Student: How does a minibinder grip a site that mixes exposed backbone, greasy side chains and charged arginines? The target is a 6-pyruvoyl tetrahydropterin synthase family protein from Streptomycetaceae.

Target: MRYTVQKKIGPISAMHAINSLPEGHECRNLHGHNLYVDLTLGADKLTEPGFVIDFNDLAPVETYLRSWSRMESLGELFPDGRDATVEHLAEHVADWYATNIAPTAPSCQLLSVTVHETDTCSATYTTTAGLEATR

Starting binder: GRREAAEEAIRRFKEIMGDDIEEAYAYVYEDYIYFEFYRNGRLKFFALYADDMSDEEIYSLALRRLLAFA

Predicted structure:
């Protein structure tokens, strides 16, 4: 993609537990993190006045992520029983974007989602468009 | 309002934690309430997006989060 932009959203103060970890592991129990979510978007052509996307059009995903702060556990996002790891959260956000934002933002594509669990620990989900752009 | 509920959660948190917690504060912004405190010399914080919450809901959730992030 010729142009890329990034929007960082947070802090999203949310709770999770990684239930598949062994007893005694600190992260097995319900605990909180201040998450930051990076959306990386790309386009080959800019809109007027020269945007990949108007960042205000990302407000619905920002509102959605803010709602995580009220959830008892982010495990609620995974009724299939997967743990709410930052890897799974990144993929979930990409799926949410594809369903709720992409139909109204046809001029750009989401390339990746990065979920920062701490200052030093993060996970990235790369979309199909993102994989194509790095080749 | 929101400020009073957040401050009451801070007061209750400090009662529960005693000397383990110092310098606990709540800052009310347009979109969210930011909480911070120190424990063992380390800053802890969280943000609560509370636009549609009652004062009682704010108090209850804030206190649960303060205890969980401590």
């Amino acid at each position: 993609m010729r142009y890329t932009v990034q929007k960082k959203i947070g802090p999203i103060s949310a709770m999770h537990a990684i239930n598949s970890l062994p007893e005694g592991h600190e992260c097995r129990n319900l605990h909180g993190h201040n998450l930051y979510v990076d959306l990386t978007l790309g386009a080959d052509k800019l809109t007027e006045p020269g945007f990949v996307i108007d960042f205000n059009d990302l407000a619905p995903v920002e509102t959605y992520l803010r709602s995580w702060s009220r959830m008892e556990s982010l495990g609620e996002l995974f009724p299939d029983g997967r743990d709410a790891t930052v890897e799974h959260l990144a993929e979930h956000v990409a799926d949410w974007y594809a369903t709720n934002i992409a139909p109204t933002a046809p001029s750009c594509q989401l390339l990746s989602v990065t979920v920062h669990e701490t200052d030093t620990c993060s996970a990235t989900y790369t979309t199909t468009a993102g994989l194509e752009a790095t080749r | 309002g929101r400020r009073e509920a957040a401050e009451e959660a801070i007061r209750r948190f400090k009662e529960i934690m005693g000397d383990d917690i110092e310098e606990a504060y709540a800052y009310v912004y347009e979109d969210y309430i930011y909480f911070e405190f120190y424990r063992n010399g380390r800053l802890k914080f969280f943000a609560l997006y509370a636009d549609d919450m009652s004062d009682e809901e704010i108090y209850s959730l804030a206190l649960r989060r303060l205890l969980a992030f401590a």

Tutor: The binder starts with its third strand hydrogen-bonded to target Ser13 and Asn34, a loop beside target Arg66 and Arg70, and its second helix over target Met15. All structures and effects on binding here are a model's predictions, presumably reasonable but never measured.

Student: What comes of changing binder phenylalanine 45 to tryptophan and alanine 47 to valine?

Tutor: The design ranks far higher and becomes the current lead. Both strand positions keep their backbone hydrogen bonds, Trp45 still rests against target Pro11 and Asn34, and Val47 newly reaches Pro11. Covering that nonpolar ring may help, though neither substitution is isolated.

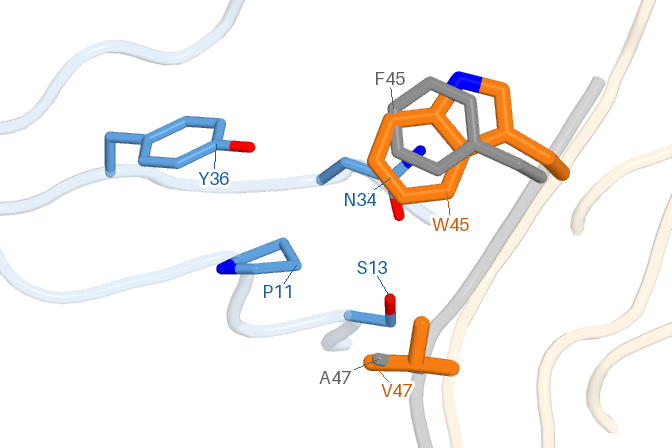
Phenylalanine 45 to tryptophan and alanine 47 to valine, with old side chains gray, new ones orange, and target Pro11, Ser13 and Asn34 blue. In every panel, a dashed line is a polar contact in that particular model; the text follows the consensus of the predictions, so the two can differ.

Student: From there, alanine 50 to glutamate and leucine 61 to glutamate?

Tutor: That ranks lower. Loop position 50 loses its faint contact with target Arg70, and helix position 61 now only grazes it. Despite the opposite charges, neither glutamate forms a salt bridge, and binder Val47 leaves target Pro11.

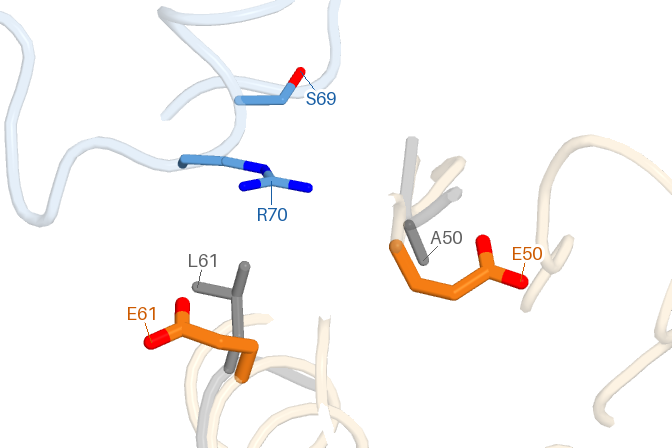
Alanine 50 to glutamate and leucine 61 to glutamate, near target Ser69 and Arg70.

Student: Phenylalanine 46 to arginine, with aspartate 51 to asparagine?

Tutor: This step scores far below the current lead. Binder Phe46 brushes target Ser13 and Asn34, and Asp51 forms a salt bridge with target Arg70. The variant cannot be placed reliably, so blaming the altered charges is guesswork.

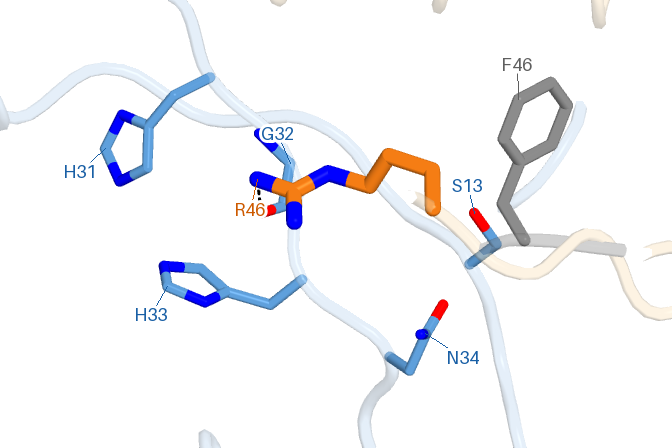
Phenylalanine 46 to arginine, near target Ser13 and Asn34.

Student: What about isoleucine 21 to valine?

Tutor: It ranks about level. Neither side chain at this loop position holds a contact with the target, and the current lead stays.

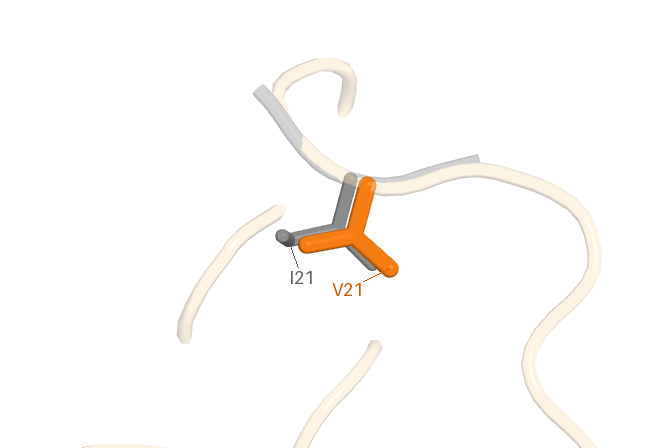
Isoleucine 21 to valine, with no target residue close enough to draw.

Student: Phenylalanine 46 to proline and arginine 65 to lysine?

Tutor: The ranking hardly moves, so neither is kept. Pro46 skims the same target residues as phenylalanine. Lys65, long and positive like arginine, still lies against target Met15, while its hydrogen bonds shift from the target backbone at Ser69 and Met71 to Ser13 and Ser69.

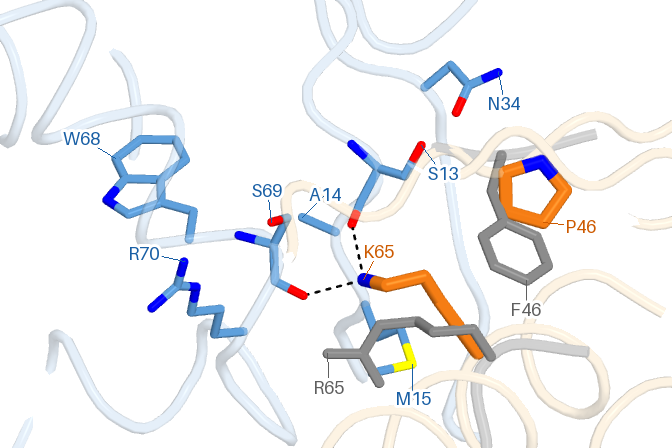
Phenylalanine 46 to proline and arginine 65 to lysine, near target Ser13, Met15 and Ser69.

Student: Tyrosine 49 to phenylalanine, plus phenylalanine 69 to leucine?

Tutor: Together they rank far lower. The pair removes the hydroxyl that bonds to target Pro11's backbone and the ring that covers target Ser13, Met15, Gly32 and His33. Either loss could matter, but there is no trustworthy arrangement to inspect.

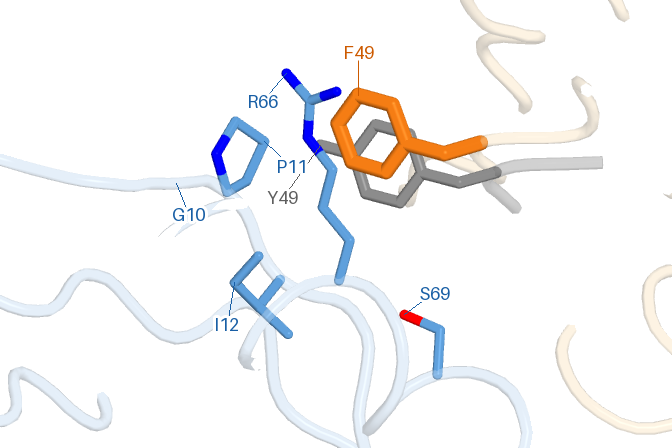
Tyrosine 49 to phenylalanine, near target Pro11 and Arg66.

Student: And tyrosine 49 to phenylalanine with valine 47 to threonine?

Tutor: That scores below the current lead. Phe49 still leans on target Arg66 but cannot hydrogen-bond to target Pro11, and the more polar Thr47 loses its Pro11 contact too. This suggests that holding the proline matters, although binder Asp52 also loses its salt bridge to target Arg70.

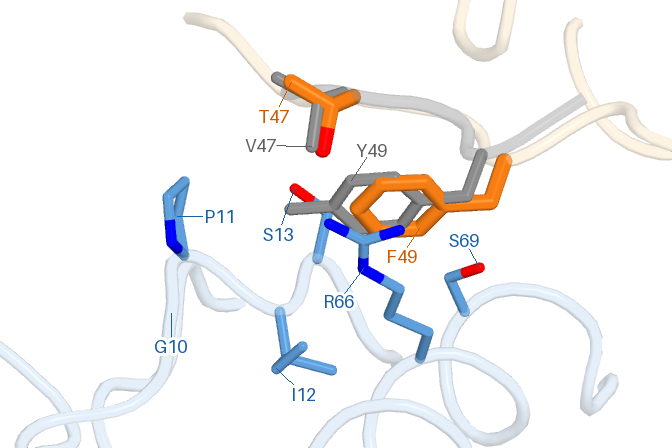
Valine 47 to threonine and tyrosine 49 to phenylalanine, near target Pro11, Ser13 and Arg66.

Student: Leucine 61 to alanine, alone?

Tutor: It scores about the same, and leucine stays. Alanine no longer reaches target Arg70, but binder Arg65 now lies against that residue, perhaps compensating.

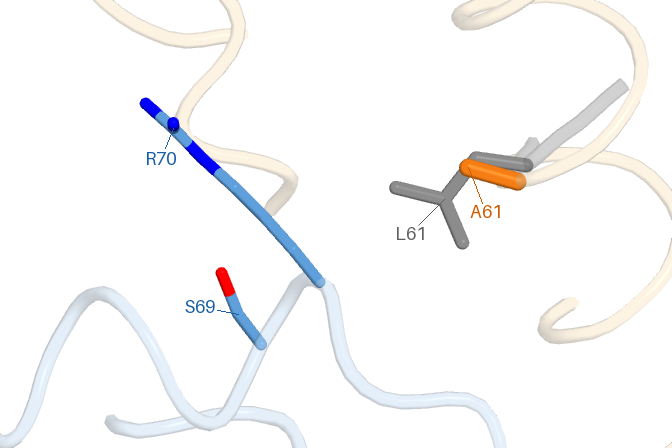
Leucine 61 to alanine, near target Ser69 and Arg70.

Student: Phenylalanine 46 to tyrosine and leucine 48 to tryptophan?

Tutor: The pair ranks lower. These larger strand residues turn glancing contacts into fuller ones, Tyr46 with target Ser13 and Trp48 with target Ser69. However, binder Leu61 leaves target Arg70, so the bulk may displace neighbouring packing.

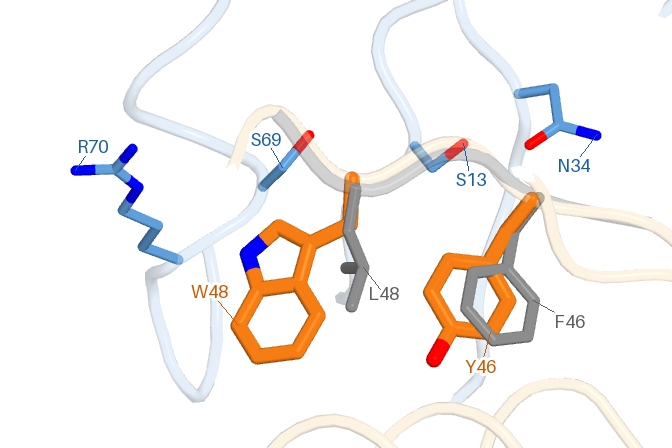
Phenylalanine 46 to tyrosine and leucine 48 to tryptophan, near target Ser13 and Ser69.

Student: How does arginine 65 to leucine fare?

Tutor: It scores far above the current lead and replaces it. Leucine gives up arginine's hydrogen bonds to the target backbone but stays against target Met15. Binder Leu61 gains target Ser69, while binder Ala68 gains target His31 and a backbone hydrogen bond with target Gly32. A compact, nonpolar partner for methionine probably seats the helix better, though similar Ala68 contacts also appear in steps without improvement.

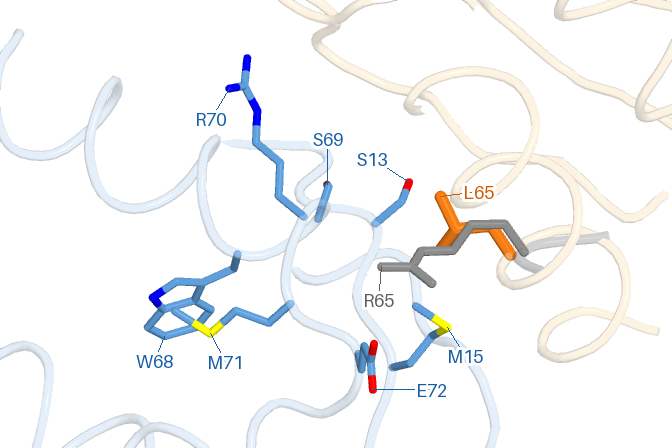
Arginine 65 to leucine, near target Met15, Ser69 and Met71.

Student: On that design, alanine 68 to lysine and phenylalanine 69 to tyrosine?

Tutor: This ranks far lower. Lys68 keeps target Met15 and reaches Leu30, but loses His31 and the Gly32 backbone bond. Tyr69 gains hydrogen bonds to the target backbone at Ala14 and His33 while leaving Ser13 and Asn34. The added polar groups apparently cannot replace the original close fit.

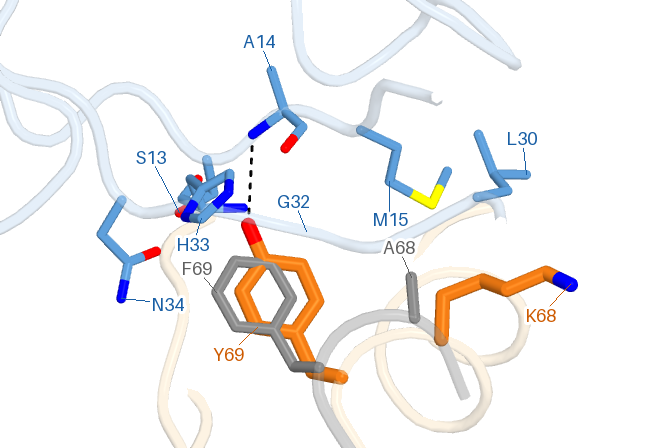
Alanine 68 to lysine and phenylalanine 69 to tyrosine, near target Ala14, Leu30, Gly32 and His33.

Student: Leucine 65 to isoleucine with alanine 68 to isoleucine?

Tutor: They rank roughly even and are not kept. Both stay against target Met15, and Ile68 keeps target His31 while trading the Gly32 bond for contact with Leu30. That bond seems dispensable when nonpolar packing persists.

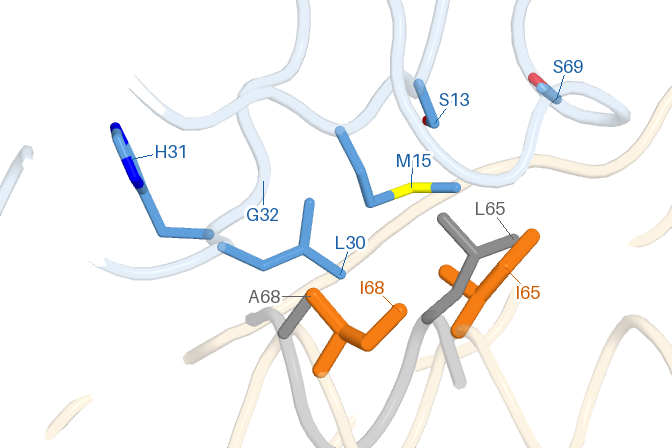
Leucine 65 to isoleucine and alanine 68 to isoleucine, near target Met15, Leu30 and His31.

Student: Binder tyrosine 32 to serine and aspartate 51 to glutamate?

Tutor: The rank is essentially unchanged. Loop position 32 has no lasting target contact either way, and Glu51 drops the backbone hydrogen bond to target Arg70 without evident cost.

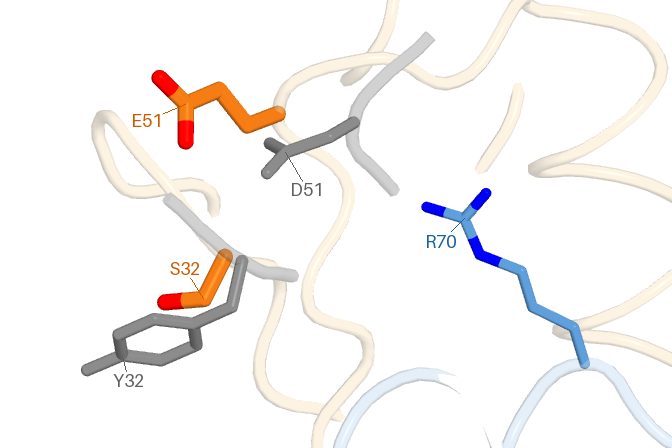
Tyrosine 32 to serine and aspartate 51 to glutamate, with target Arg70.

Student: Methionine 17 to glutamate and tyrosine 29 to glutamate?

Tutor: That step scores below the current lead. Neither position engages the target before or after, so direct contacts don't explain it. Binder Tyr49 loses its bond to target Pro11, which may reflect an indirect shift.

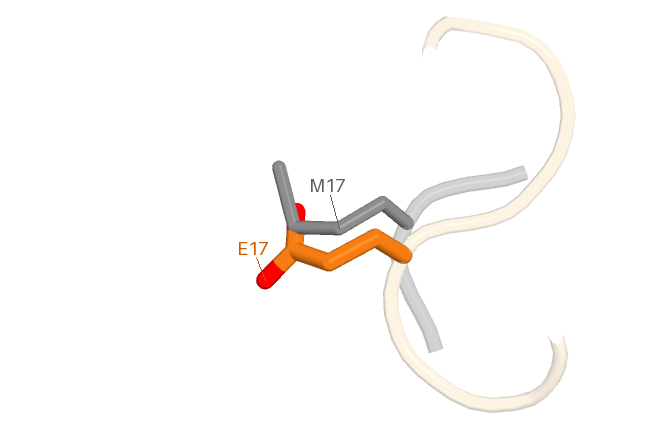
Methionine 17 to glutamate, with no target residue close enough to draw.

Student: Aspartate 51 to glutamate by itself?

Tutor: It ranks alongside the current lead. The charge is preserved, and here so is the backbone hydrogen bond to target Arg70.

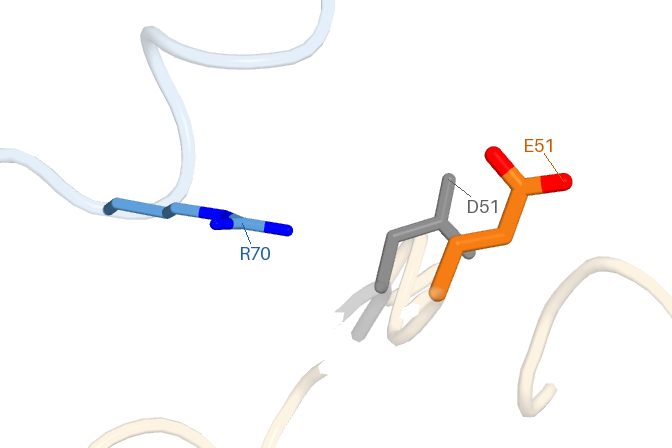
Aspartate 51 to glutamate, near target Arg70.

Student: And isoleucine 21 to valine with aspartate 51 to glutamate?

Tutor: Again it scores about the same. Val21 stays out of the interface and Glu51 lets go of target Arg70, suggesting a peripheral contact. Neither is carried forward.

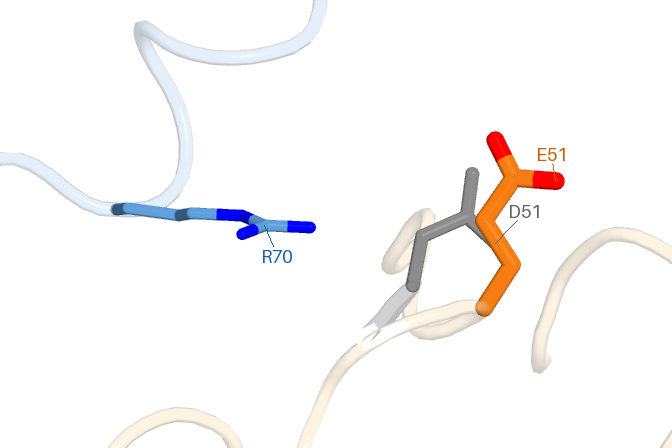
Aspartate 51 to glutamate, shown with target Arg70.

Student: Leucine 65 to proline?

Tutor: Proline ranks lower. It still meets target Met15, but binder Leu61 loses target Ser69. Lacking a backbone amide hydrogen, proline probably distorts the helix.

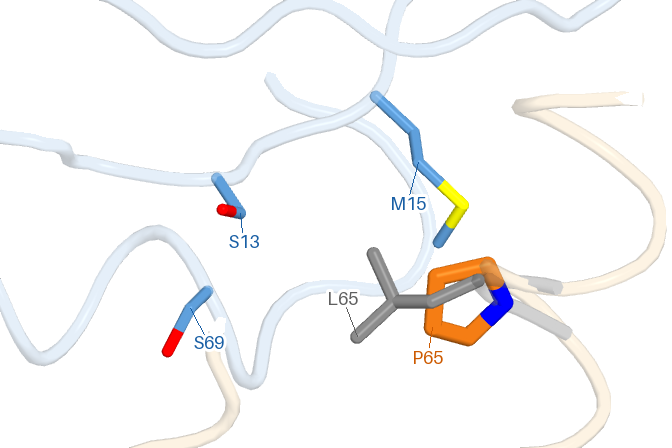
Leucine 65 to proline, near target Met15 and Ser69.

Student: Phenylalanine 46 to tyrosine and arginine 64 to isoleucine?

Tutor: They score far below the current lead. Tyr46 presses more fully on target Ser13, Ile64 keeps target Met15 but loses Glu72, and binder Leu61 leaves target Ser69. Arginine may suit the acidic Glu72 better, but Tyr46 also appears in an earlier decline, so either could be responsible.

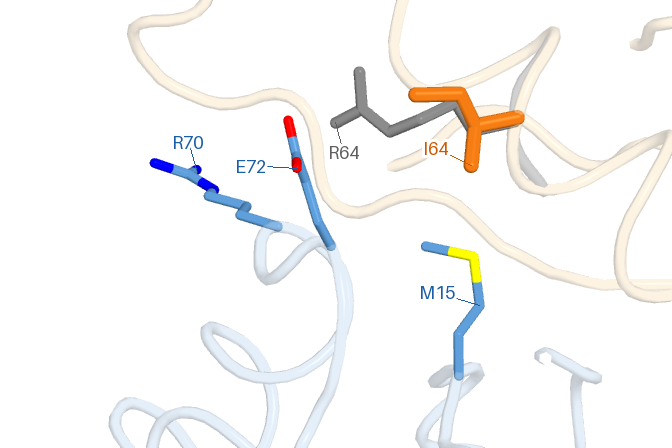
Arginine 64 to isoleucine, near target Met15 and Glu72.

Student: Tryptophan 45 to histidine and tyrosine 49 to aspartate?

Tutor: This design ranks far lower. Asp49 gains a salt bridge with target Arg70 but abandons Pro11 and Arg66. His45 keeps only its backbone bond to target Asn34, and binder Val47 also leaves Pro11. The charge pair seems a poor trade for aromatic packing.

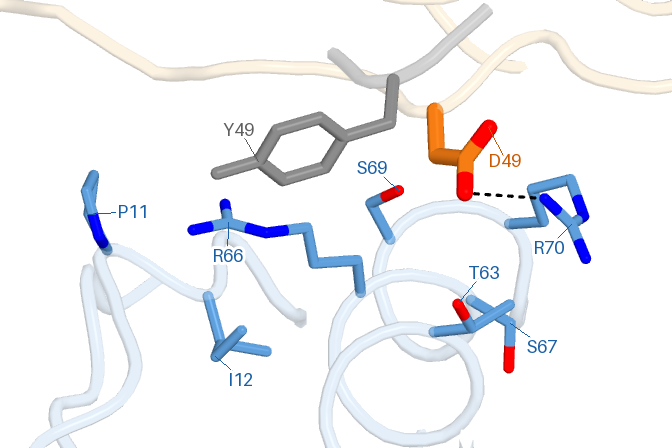
Tyrosine 49 to aspartate, near target Pro11, Arg66 and Arg70.

Student: Which design is best overall?

Tutor: The one carrying phenylalanine 45 to tryptophan, alanine 47 to valine and arginine 65 to leucine. It ranks far higher than the start, with a confidently predicted interface.

Final binder: GRREAAEEAIRRFKEIMGDDIEEAYAYVYEDYIYFEFYRNGRLKWFVLYADDMSDEEIYSLALRLLLAFA

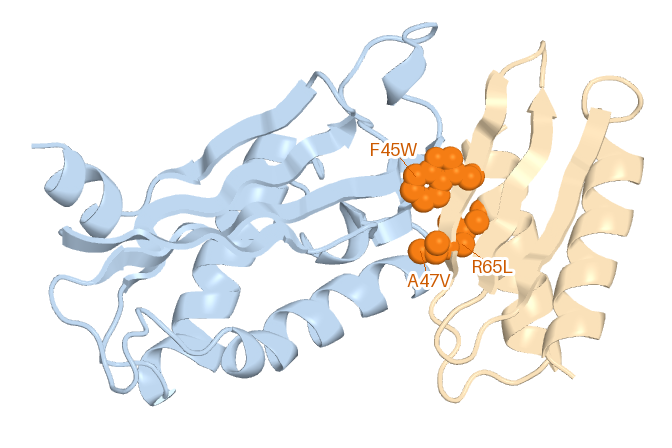
The final complex, with the target pale blue, the binder pale orange and the changed side chains as orange spheres.

Student: So what does this target want?

Tutor: The predictions favor a strand anchored by backbone hydrogen bonds, with aromatic Trp45, nonpolar Val47 and the loop's Tyr49 hydroxyl gathered around target Pro11. On the binder helix, they favor an aliphatic residue such as Leu65 against target Met15, a nonpolar residue at 68, Phe69 over target Gly32 and His33, and Arg64 beside target Glu72. Of these, only position 65 is tested alone.

They disfavor proline at binder 65 and, judging from paired substitutions, extra bulk at 46 and 48, polar replacements at 68 and 69, and acids near target Arg70 that come at the expense of packing.